# Side-chain substitutions in a nanobody against an ASCH domain protein

The target is an ASCH domain-containing protein from Campylobacterota.

Target sequence: MLYKVKAKFHEDLLKEFFKKLTDGTIENQKPDGLEMINSMKKAKIVEANSVAWYEQCFCETPLNHERTTVYDRYFTEFETTLVDEAKDDIIGDSFWEYMEVL

Starting nanobody, numbered sequentially along the chain: EVQLVESGGGLVQPGGSLTLSCAASGFTASDYDMAWYRQAPGKKRELVAGIESKGSRHYMDSVKGRFTISRDNAKNSVYLQMNSLRAEDTAVYYCATNLIKGGDPFSVEKVNLWGQGTLVTVSS

Co-folded model of the target and the binder:
Amino acid sequence: MLYKVKAKFHEDLLKEFFKKLTDGTIENQKPDGLEMINSMKKAKIVEANSVAWYEQCFCETPLNHERTTVYDRYFTEFETTLVDEAKDDIIGDSFWEYMEVL
Amino acid sequence: EVQLVESGGGLVQPGGSLTLSCAASGFTASDYDMAWYRQAPGKKRELVAGIESKGSRHYMDSVKGRFTISRDNAKNSVYLQMNSLRAEDTAVYYCATNLIKGGDPFSVEKVNLWGQGTLVTVSS
């Protein structure tokens, strides 16, 4: 299942989030760790405190494992749309690059 | 004793709008994730929109931007605002939930409480 995702991020937790994205914590999580990292590398800041991205989820519930294990600490107000394919239609600054310089 | 009752379906022209309502009884709807499904004749029942108890929302691609799911906790109800209706939106619409604590209704196999459905017909 492929989702277009929009969510609000907690600015004050982004240093912690980026540490987990880069120190092996998220990478080693199965089955979704690598997909989460790839998704965050492609994520775009689309509004103040909001990011959007495409994510492949292997569960029947939209991003349930990713959210309960990682994302719900760092994001709120999720909006997901089930899609057939990822498009190059998300306009904004790189979320990954934003987090890198914090 | 627990039930979901849909209302607000009817006949509407393309481009029109309808608001569907789902009244819950016998349980507190705000404690659960809620969903709208639809089923056109000869087709599988498909998830249209979902709303989590925590407020996150989910949509199928073909309705995103046209349909809005919401809830009113004081009325123990969930709504589907449908705008810019098209002929392909013609279906029976069902309210759904999963009453297992920590569960969700975002796949047909997980749903354990369905409403009776309300018919939406979009025709010129």

All structures and binding outcomes described here come from computation rather than measurement.

## 1. S107->R

The substitution S107->R, in the binder's CDR3, leaves predicted binding about the same. Serine rests against target E60 and hydrogen-bonds to it, while arginine rests against the same residue and bonds to its backbone. A positive charge might seem well placed beside a glutamate, but no salt bridge appears. The starting sequence remains the working design.

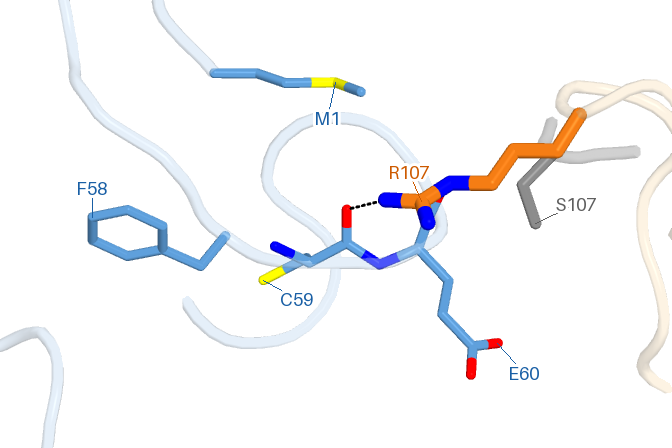
S107->R near target F58, C59 and E60, with the old side chain in gray, the new one in orange and target residues in blue. The close-ups each come from a single predicted structure, whose polar contacts are dashed; some don't hold up in repeat predictions, and the text doesn't count them.

## 2. K54->N

K54->N, in CDR2, is disfavored by the calculation. The lysine forms a salt bridge with target D72, although it also lies near the like charge of target R67. Asparagine is shorter and neutral, and the model cannot place this candidate reliably. The attraction to D72 may be worth more than relief from the repulsion, and the lysine stays.

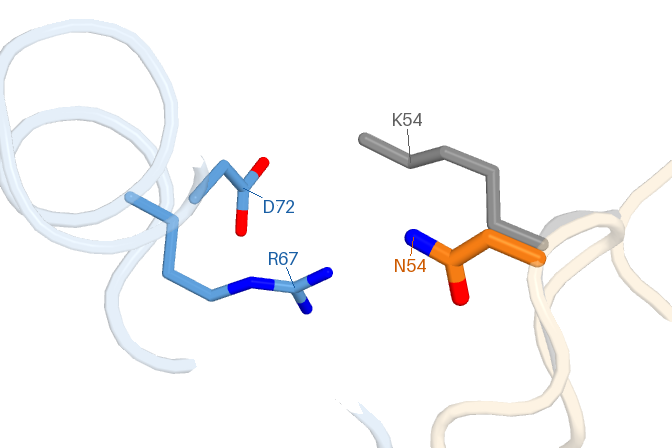
K54->N beside target R67 and D72.

## 3. K54->R/S56->A

The CDR2 pair K54->R/S56->A gives a predicted gain. Arginine keeps the salt bridge with target D72, remains close to target R67, and adds a hydrogen bond to target N64, as its broad guanidinium group can serve several partners. Alanine gives up the serine's hydrogen bonds to target R67 and the backbone of target F78, and only grazes those residues. Elsewhere, target T61 loses its packing with binder D104 and its hydrogen bond with binder K110.

Neither substitution is tested alone, so the credit belongs to the pair. Both enter the working design.

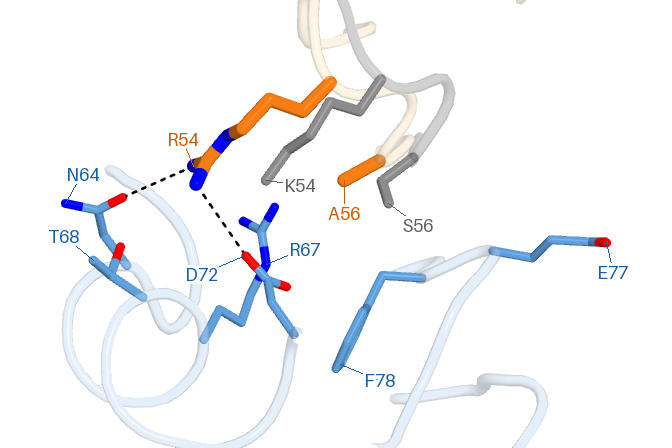
K54->R/S56->A among target N64, R67, D72 and F78.

## 4. H58->L/S107->K

With H58->L/S107->K, spanning CDR2 and CDR3, the nanobody is far less likely to bind, by the model. Binder H58 lies against target P62 and hydrogen-bonds to target T80, while binder S107 bonds to target E60. The candidate has no dependable bound structure. Leucine cannot supply the histidine's side-chain hydrogen bond, which is a plausible cause, but the lysine may contribute too. Neither is kept.

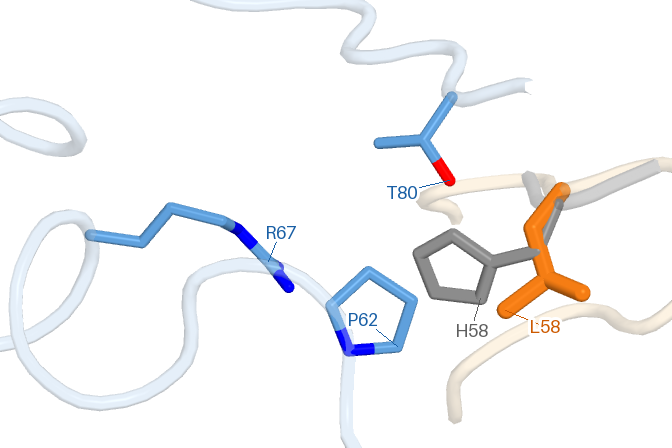
H58->L laid onto the earlier design's pose, near target P62, R67 and T80.

## 5. R57->Y

R57->Y, in CDR2, is predicted to diminish binding sharply and is set aside. The main chain of binder R57 pairs with that of target F78 and T80, and its side chain lies along target E79, forming a salt bridge. Tyrosine replaces a flexible cation with a neutral, rigid ring. The ring may fit poorly here, although no convincing complex emerges to show how.

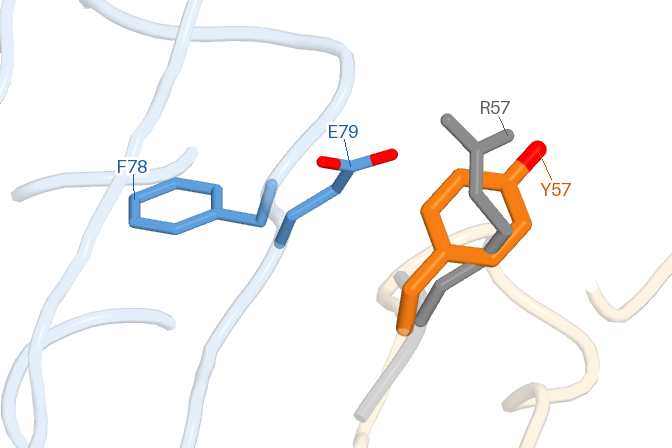
R57->Y superimposed on the earlier design's pose, beside target F78 and E79.

## 6. R54->S

A large predicted loss follows R54->S in CDR2. The arginine reaches target D72 with a salt bridge and target N64 with a hydrogen bond, whereas the serine candidate's placement is uncertain. Serine is uncharged and probably too short to reach either partner. Like the asparagine result, this suggests a need for a long, positive side chain, and arginine is retained.

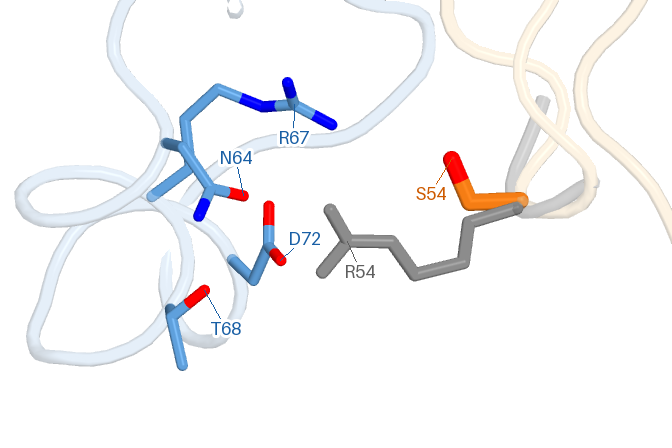
R54->S laid onto the earlier design's pose, with target N64, R67, T68 and D72.

## 7. Y59->P

The calculation strongly disfavors Y59->P, in CDR2. Binder Y59 makes main-chain hydrogen bonds with target T80 and L82, in the manner of neighboring β-strands. Proline has no amide hydrogen to donate and restricts the backbone's shape, so it probably disrupts this pairing. No reliable binding mode is found, and the working design keeps its tyrosine.

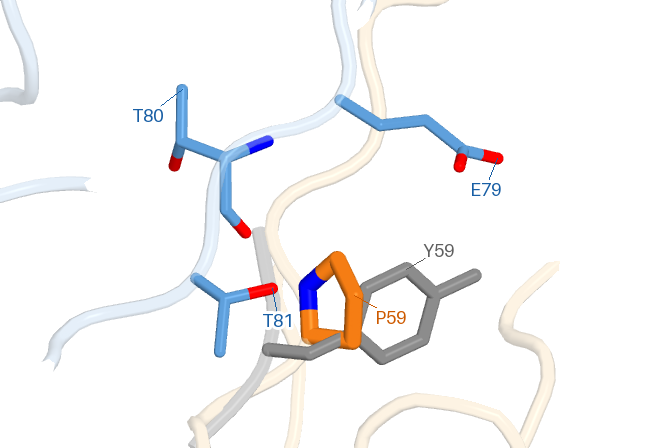
Y59->P overlaid on the earlier design's pose, alongside target E79, T80 and T81.

## 8. S107->R

S107->R, now made in a binder carrying R54 and A56, is predicted to boost binding. The serine's hydrogen bond to target E60 gives way to packing of the arginine against that residue. A long, positive side chain is a reasonable neighbor for this acidic loop position, but the contacts do not explain why the same substitution makes little difference in the starting sequence. Its value appears to depend on the rest of the binder. R107 joins the working design.

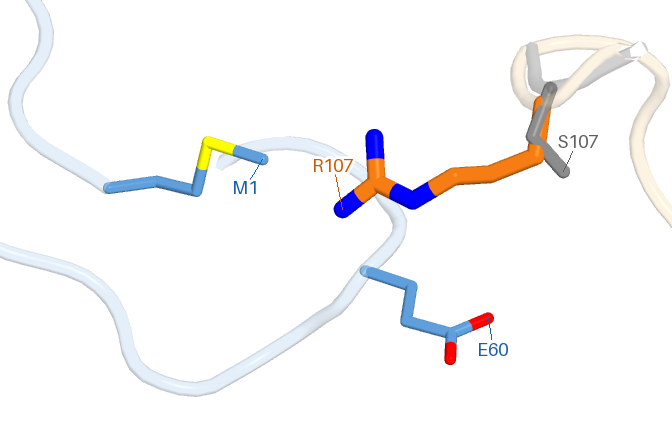
S107->R with target M1 and E60.

## 9. R54->S/H58->L

Combining two CDR2 substitutions, R54->S/H58->L is expected to hurt badly. It removes the arginine that engages target N64 and D72, along with the histidine that contacts target P62 and T80. The model settles on no trustworthy complex, and the pair is dropped. Because R54->S alone already causes a large predicted loss, this candidate says little about the leucine.

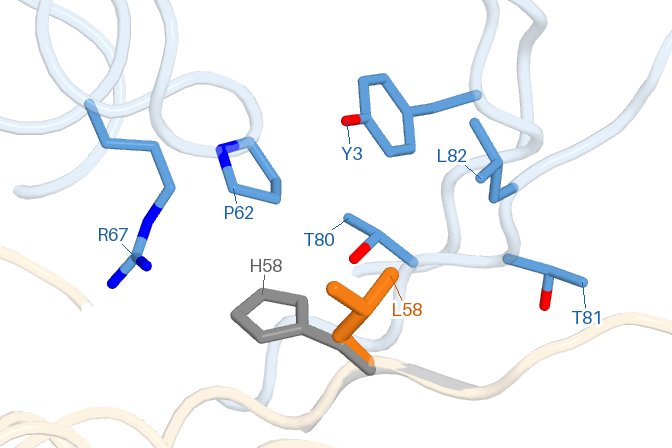
H58->L amid target residues including P62, R67, T80 and L82.

## 10. Y59->R/K110->F

Y59->R/K110->F, in CDR2 and CDR3 respectively, produces a steep predicted loss. In the working design, binder Y59 leans on target E79 in addition to its backbone pairing, and binder K110 forms a salt bridge with target E60. Arginine could preserve the backbone bonds but lacks the aromatic ring, and phenylalanine cannot form the bridge. The candidate's own contacts are uncertain and the two effects cannot be separated. Neither substitution is carried forward.

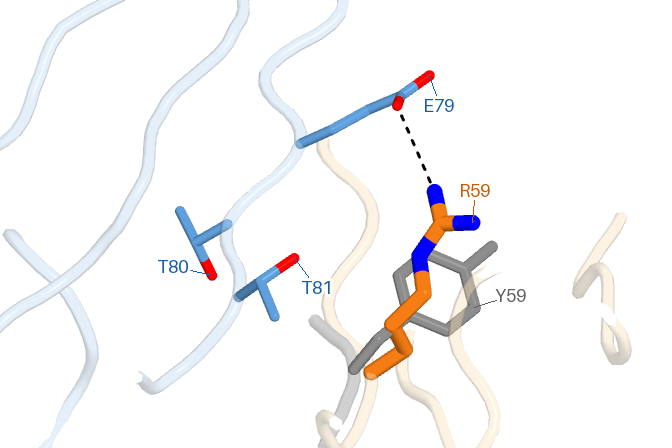
Y59->R next to target E79, T80 and T81.

## 11. R57->V

By the model, R57->V makes the nanobody less likely to bind. Valine preserves the main-chain bonds to target F78 and T80 and still touches target E79, but the salt bridge with that glutamate is gone. Both the missing charge and the shorter reach may matter. Arginine stays in the working design.

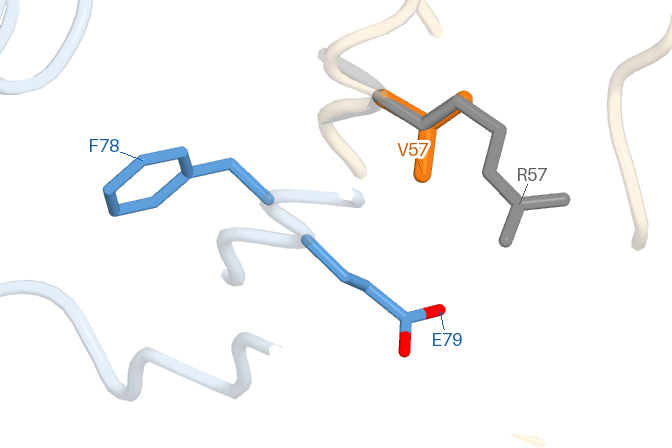
R57->V beside target F78 and E79.

## 12. H58->N/K110->R

The candidate H58->N/K110->R is heavily disfavored by the calculation. Binder H58 sits against target P62 and T80 and hydrogen-bonds to the latter, while binder K110 pairs with target E60. Both substitutions look mild, since asparagine can still hydrogen-bond and arginine is still positive, yet no credible bound arrangement results. Loss of the histidine ring may be responsible, though it is not isolated here. The pair is discarded.

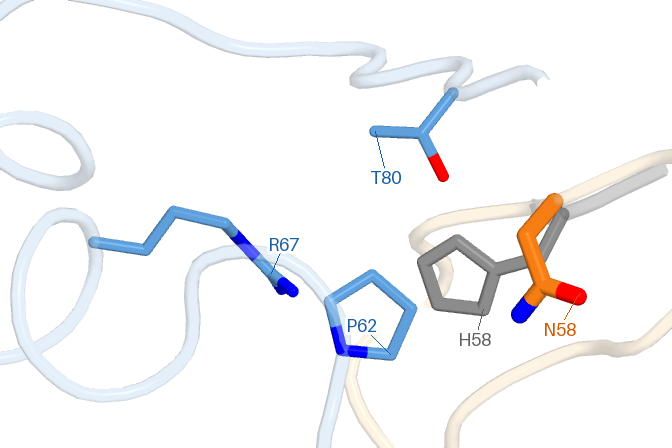
H58->N near target P62, R67 and T80.

## 13. R54->S

Repeated with binder R107 in place, R54->S is again predicted to diminish binding greatly. This time the contacts can be read: serine merely brushes target R67, and the links to target N64 and D72 disappear. Removing the like charge beside R67 apparently falls well short of compensating, so binder R54 remains.

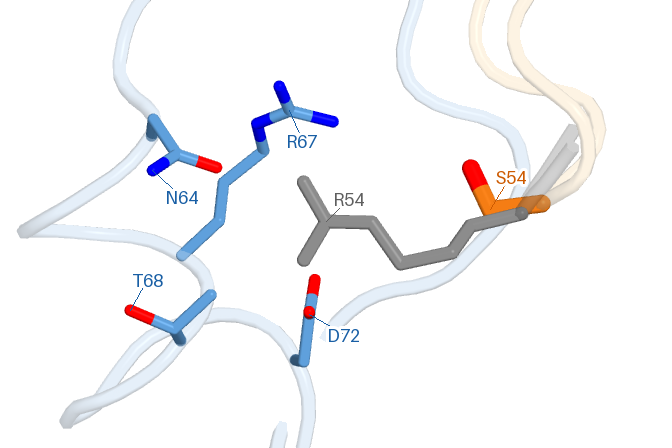
R54->S among target N64, R67, T68 and D72.

## 14. A56->Y/F106->P

A56->Y/F106->P, which alters CDR2 and CDR3, leaves the nanobody much less likely to bind, by the model. In the working design, binder A56 nestles against target F78 and binder F106 against target T61. The candidate cannot be positioned with confidence. Tyrosine may crowd a space suited to a methyl group, and proline may reshape CDR3 while removing an aromatic contact. Either could account for the result, and neither is adopted.

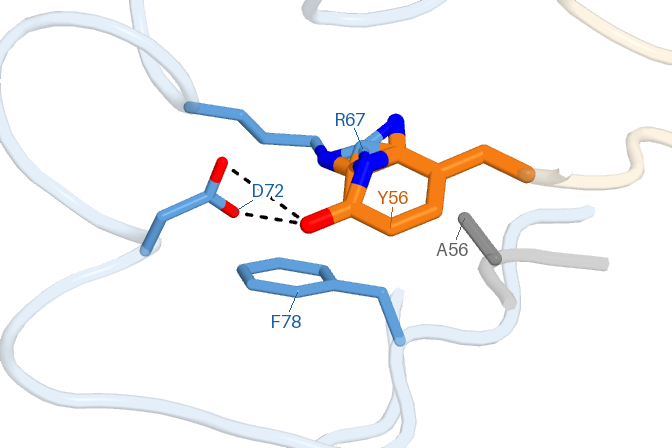
A56->Y with target R67, D72 and F78.

## 15. D104->G

D104->G, in CDR3, brings a large predicted gain. Aspartate hydrogen-bonds to target T61, whereas glycine makes only glancing contact with it. Meanwhile, binder K110 gains packing against target E60.

These small contact changes do not fully explain so large an effect. Removing a negative charge may ease the approach to the target's E60 loop, or glycine's backbone freedom may let CDR3 settle more comfortably. G104 becomes part of the working design.

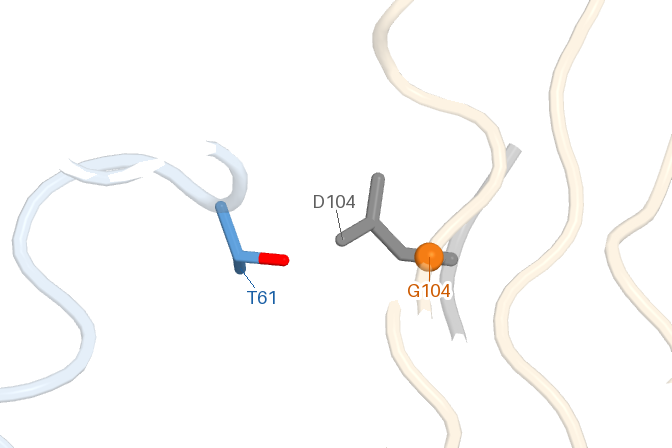
D104->G beside target T61.

## 16. A56->Y/H58->L

Together, the CDR2 substitutions A56->Y/H58->L are expected to hurt severely. They put a bulky ring where alanine meets target F78 and remove the histidine that engages target P62 and T80. No well-defined complex is obtained, and the working design is unchanged. Each substitution has appeared in other strongly disfavored pairs, but never alone, so their shares remain unknown.

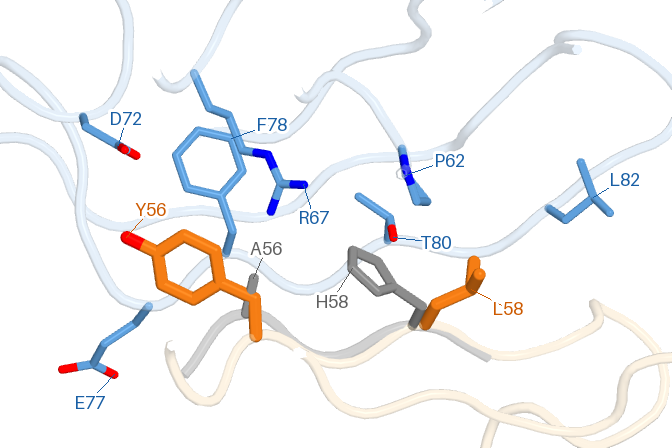
A56->Y/H58->L surrounded by target residues including P62, R67, F78 and T80.

## 17. R57->L

R57->L makes no appreciable difference to predicted binding. Leucine retains the backbone pairing with target F78 and T80 and loses the salt bridge with target E79, so that bridge is apparently dispensable in this background. Leucine is longer than valine and less bulky than tyrosine, and may better mimic the arginine's aliphatic stem, although those candidates come from earlier working designs. R57 is kept.

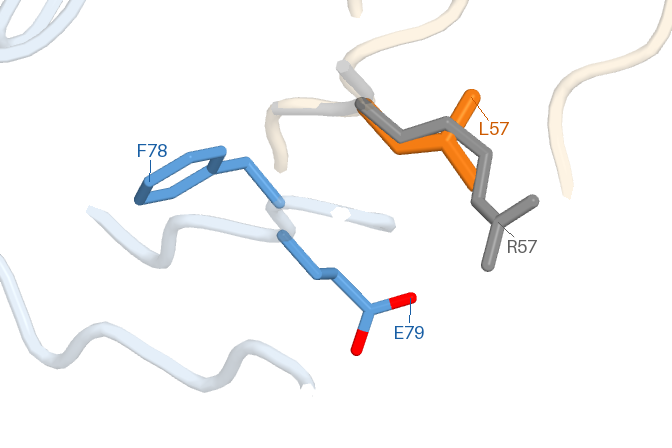
R57->L alongside target F78 and E79.

## 18. E52->P/Y59->F

For E52->P/Y59->F, both in CDR2, the predicted loss is large. Binder E52 contacts target T61 and forms a salt bridge with target R67, while binder Y59 rests on target E79 and pairs with the backbone of target T80 and L82. Phenylalanine removes only a hydroxyl, whereas proline removes a charge and constrains the main chain. Proline is therefore the likelier cause, but neither a secure structure nor a single substitution confirms it. Both are left out.

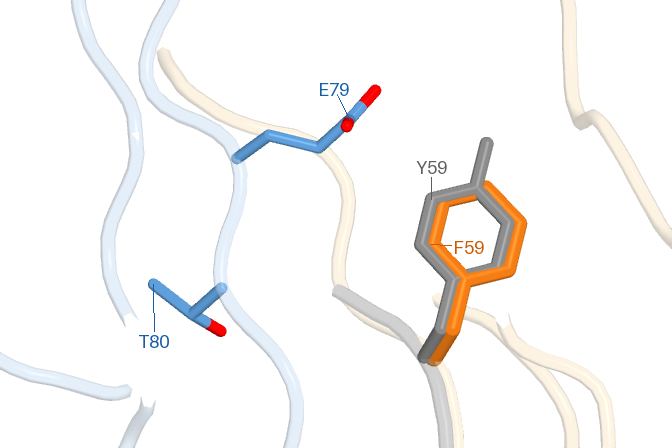
Y59->F laid onto the earlier design's pose, near target E79 and T80.

## 19. R57->S

The calculation disfavors R57->S, and arginine is retained. Serine keeps the main-chain bonds to target F78 and T80 but loses the salt bridge with target E79. Leucine does the same without a predicted penalty, so the contacts alone do not explain the difference. Side-chain length or nonpolar surface may matter more here than charge.

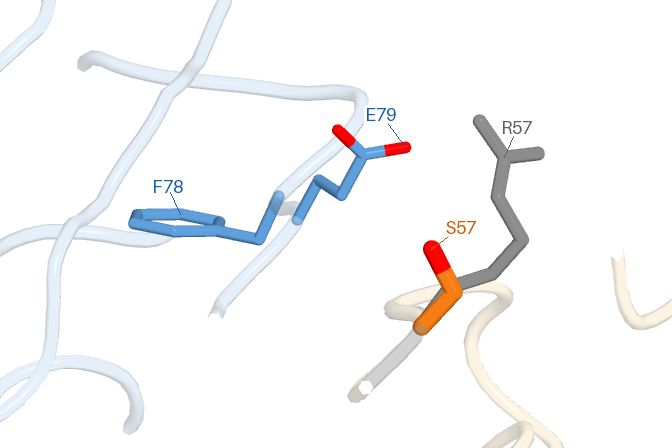
R57->S next to target F78 and E79.

## What the target asks of a binder

The best design of the series carries K54->R/S56->A/D104->G/S107->R. It is strongly favored over the start by the calculation, and its interface is predicted with confidence.

Final sequence: EVQLVESGGGLVQPGGSLTLSCAASGFTASDYDMAWYRQAPGKKRELVAGIESRGARHYMDSVKGRFTISRDNAKNSVYLQMNSLRAEDTAVYYCATNLIKGGGPFRVEKVNLWGQGTLVTVSS

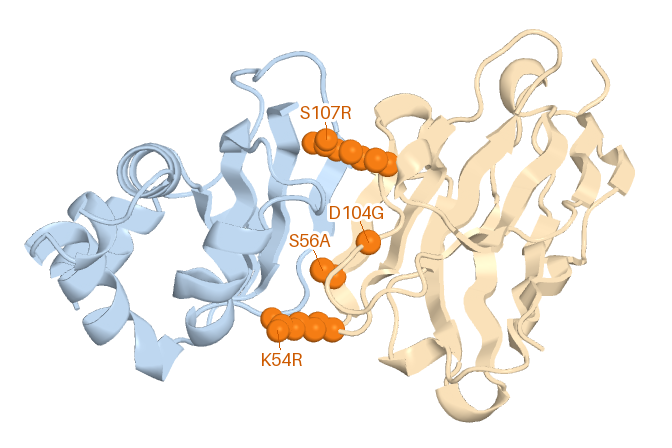
The whole final complex, with the target in pale blue, the binder in pale orange and the side chains that differ from the start as orange spheres.

The predictions favor a CDR2 that pairs its backbone with the target segment from F78 to L82, through binder R57 and Y59. Arginine or leucine suits position 57, while valine, serine and especially tyrosine are disfavored. Tyrosine is preferred to proline at 59. Between them, binder H58 offers a ring and a hydrogen bond to the patch formed by target P62 and T80. Every candidate replacing it fares far worse, though always with a second substitution. Binder framework residues D61 and K64, which are not varied, lie against target T81, and K64 also forms a salt bridge with target E79.

Around this core, the model favors complementary charges: binder E52 opposite target R67, and a long cation at binder position 54 reaching target D72, where short neutral residues are expected to hurt. A small residue at binder position 56 fits against target F78, although the evidence against bulk there comes only from pairs.

In CDR3, the favored arrangement has binder F106 on target T61, the positive side chains of binder R107 and K110 around target E60, and glycine in place of aspartate at binder position 104, even at the price of a hydrogen bond.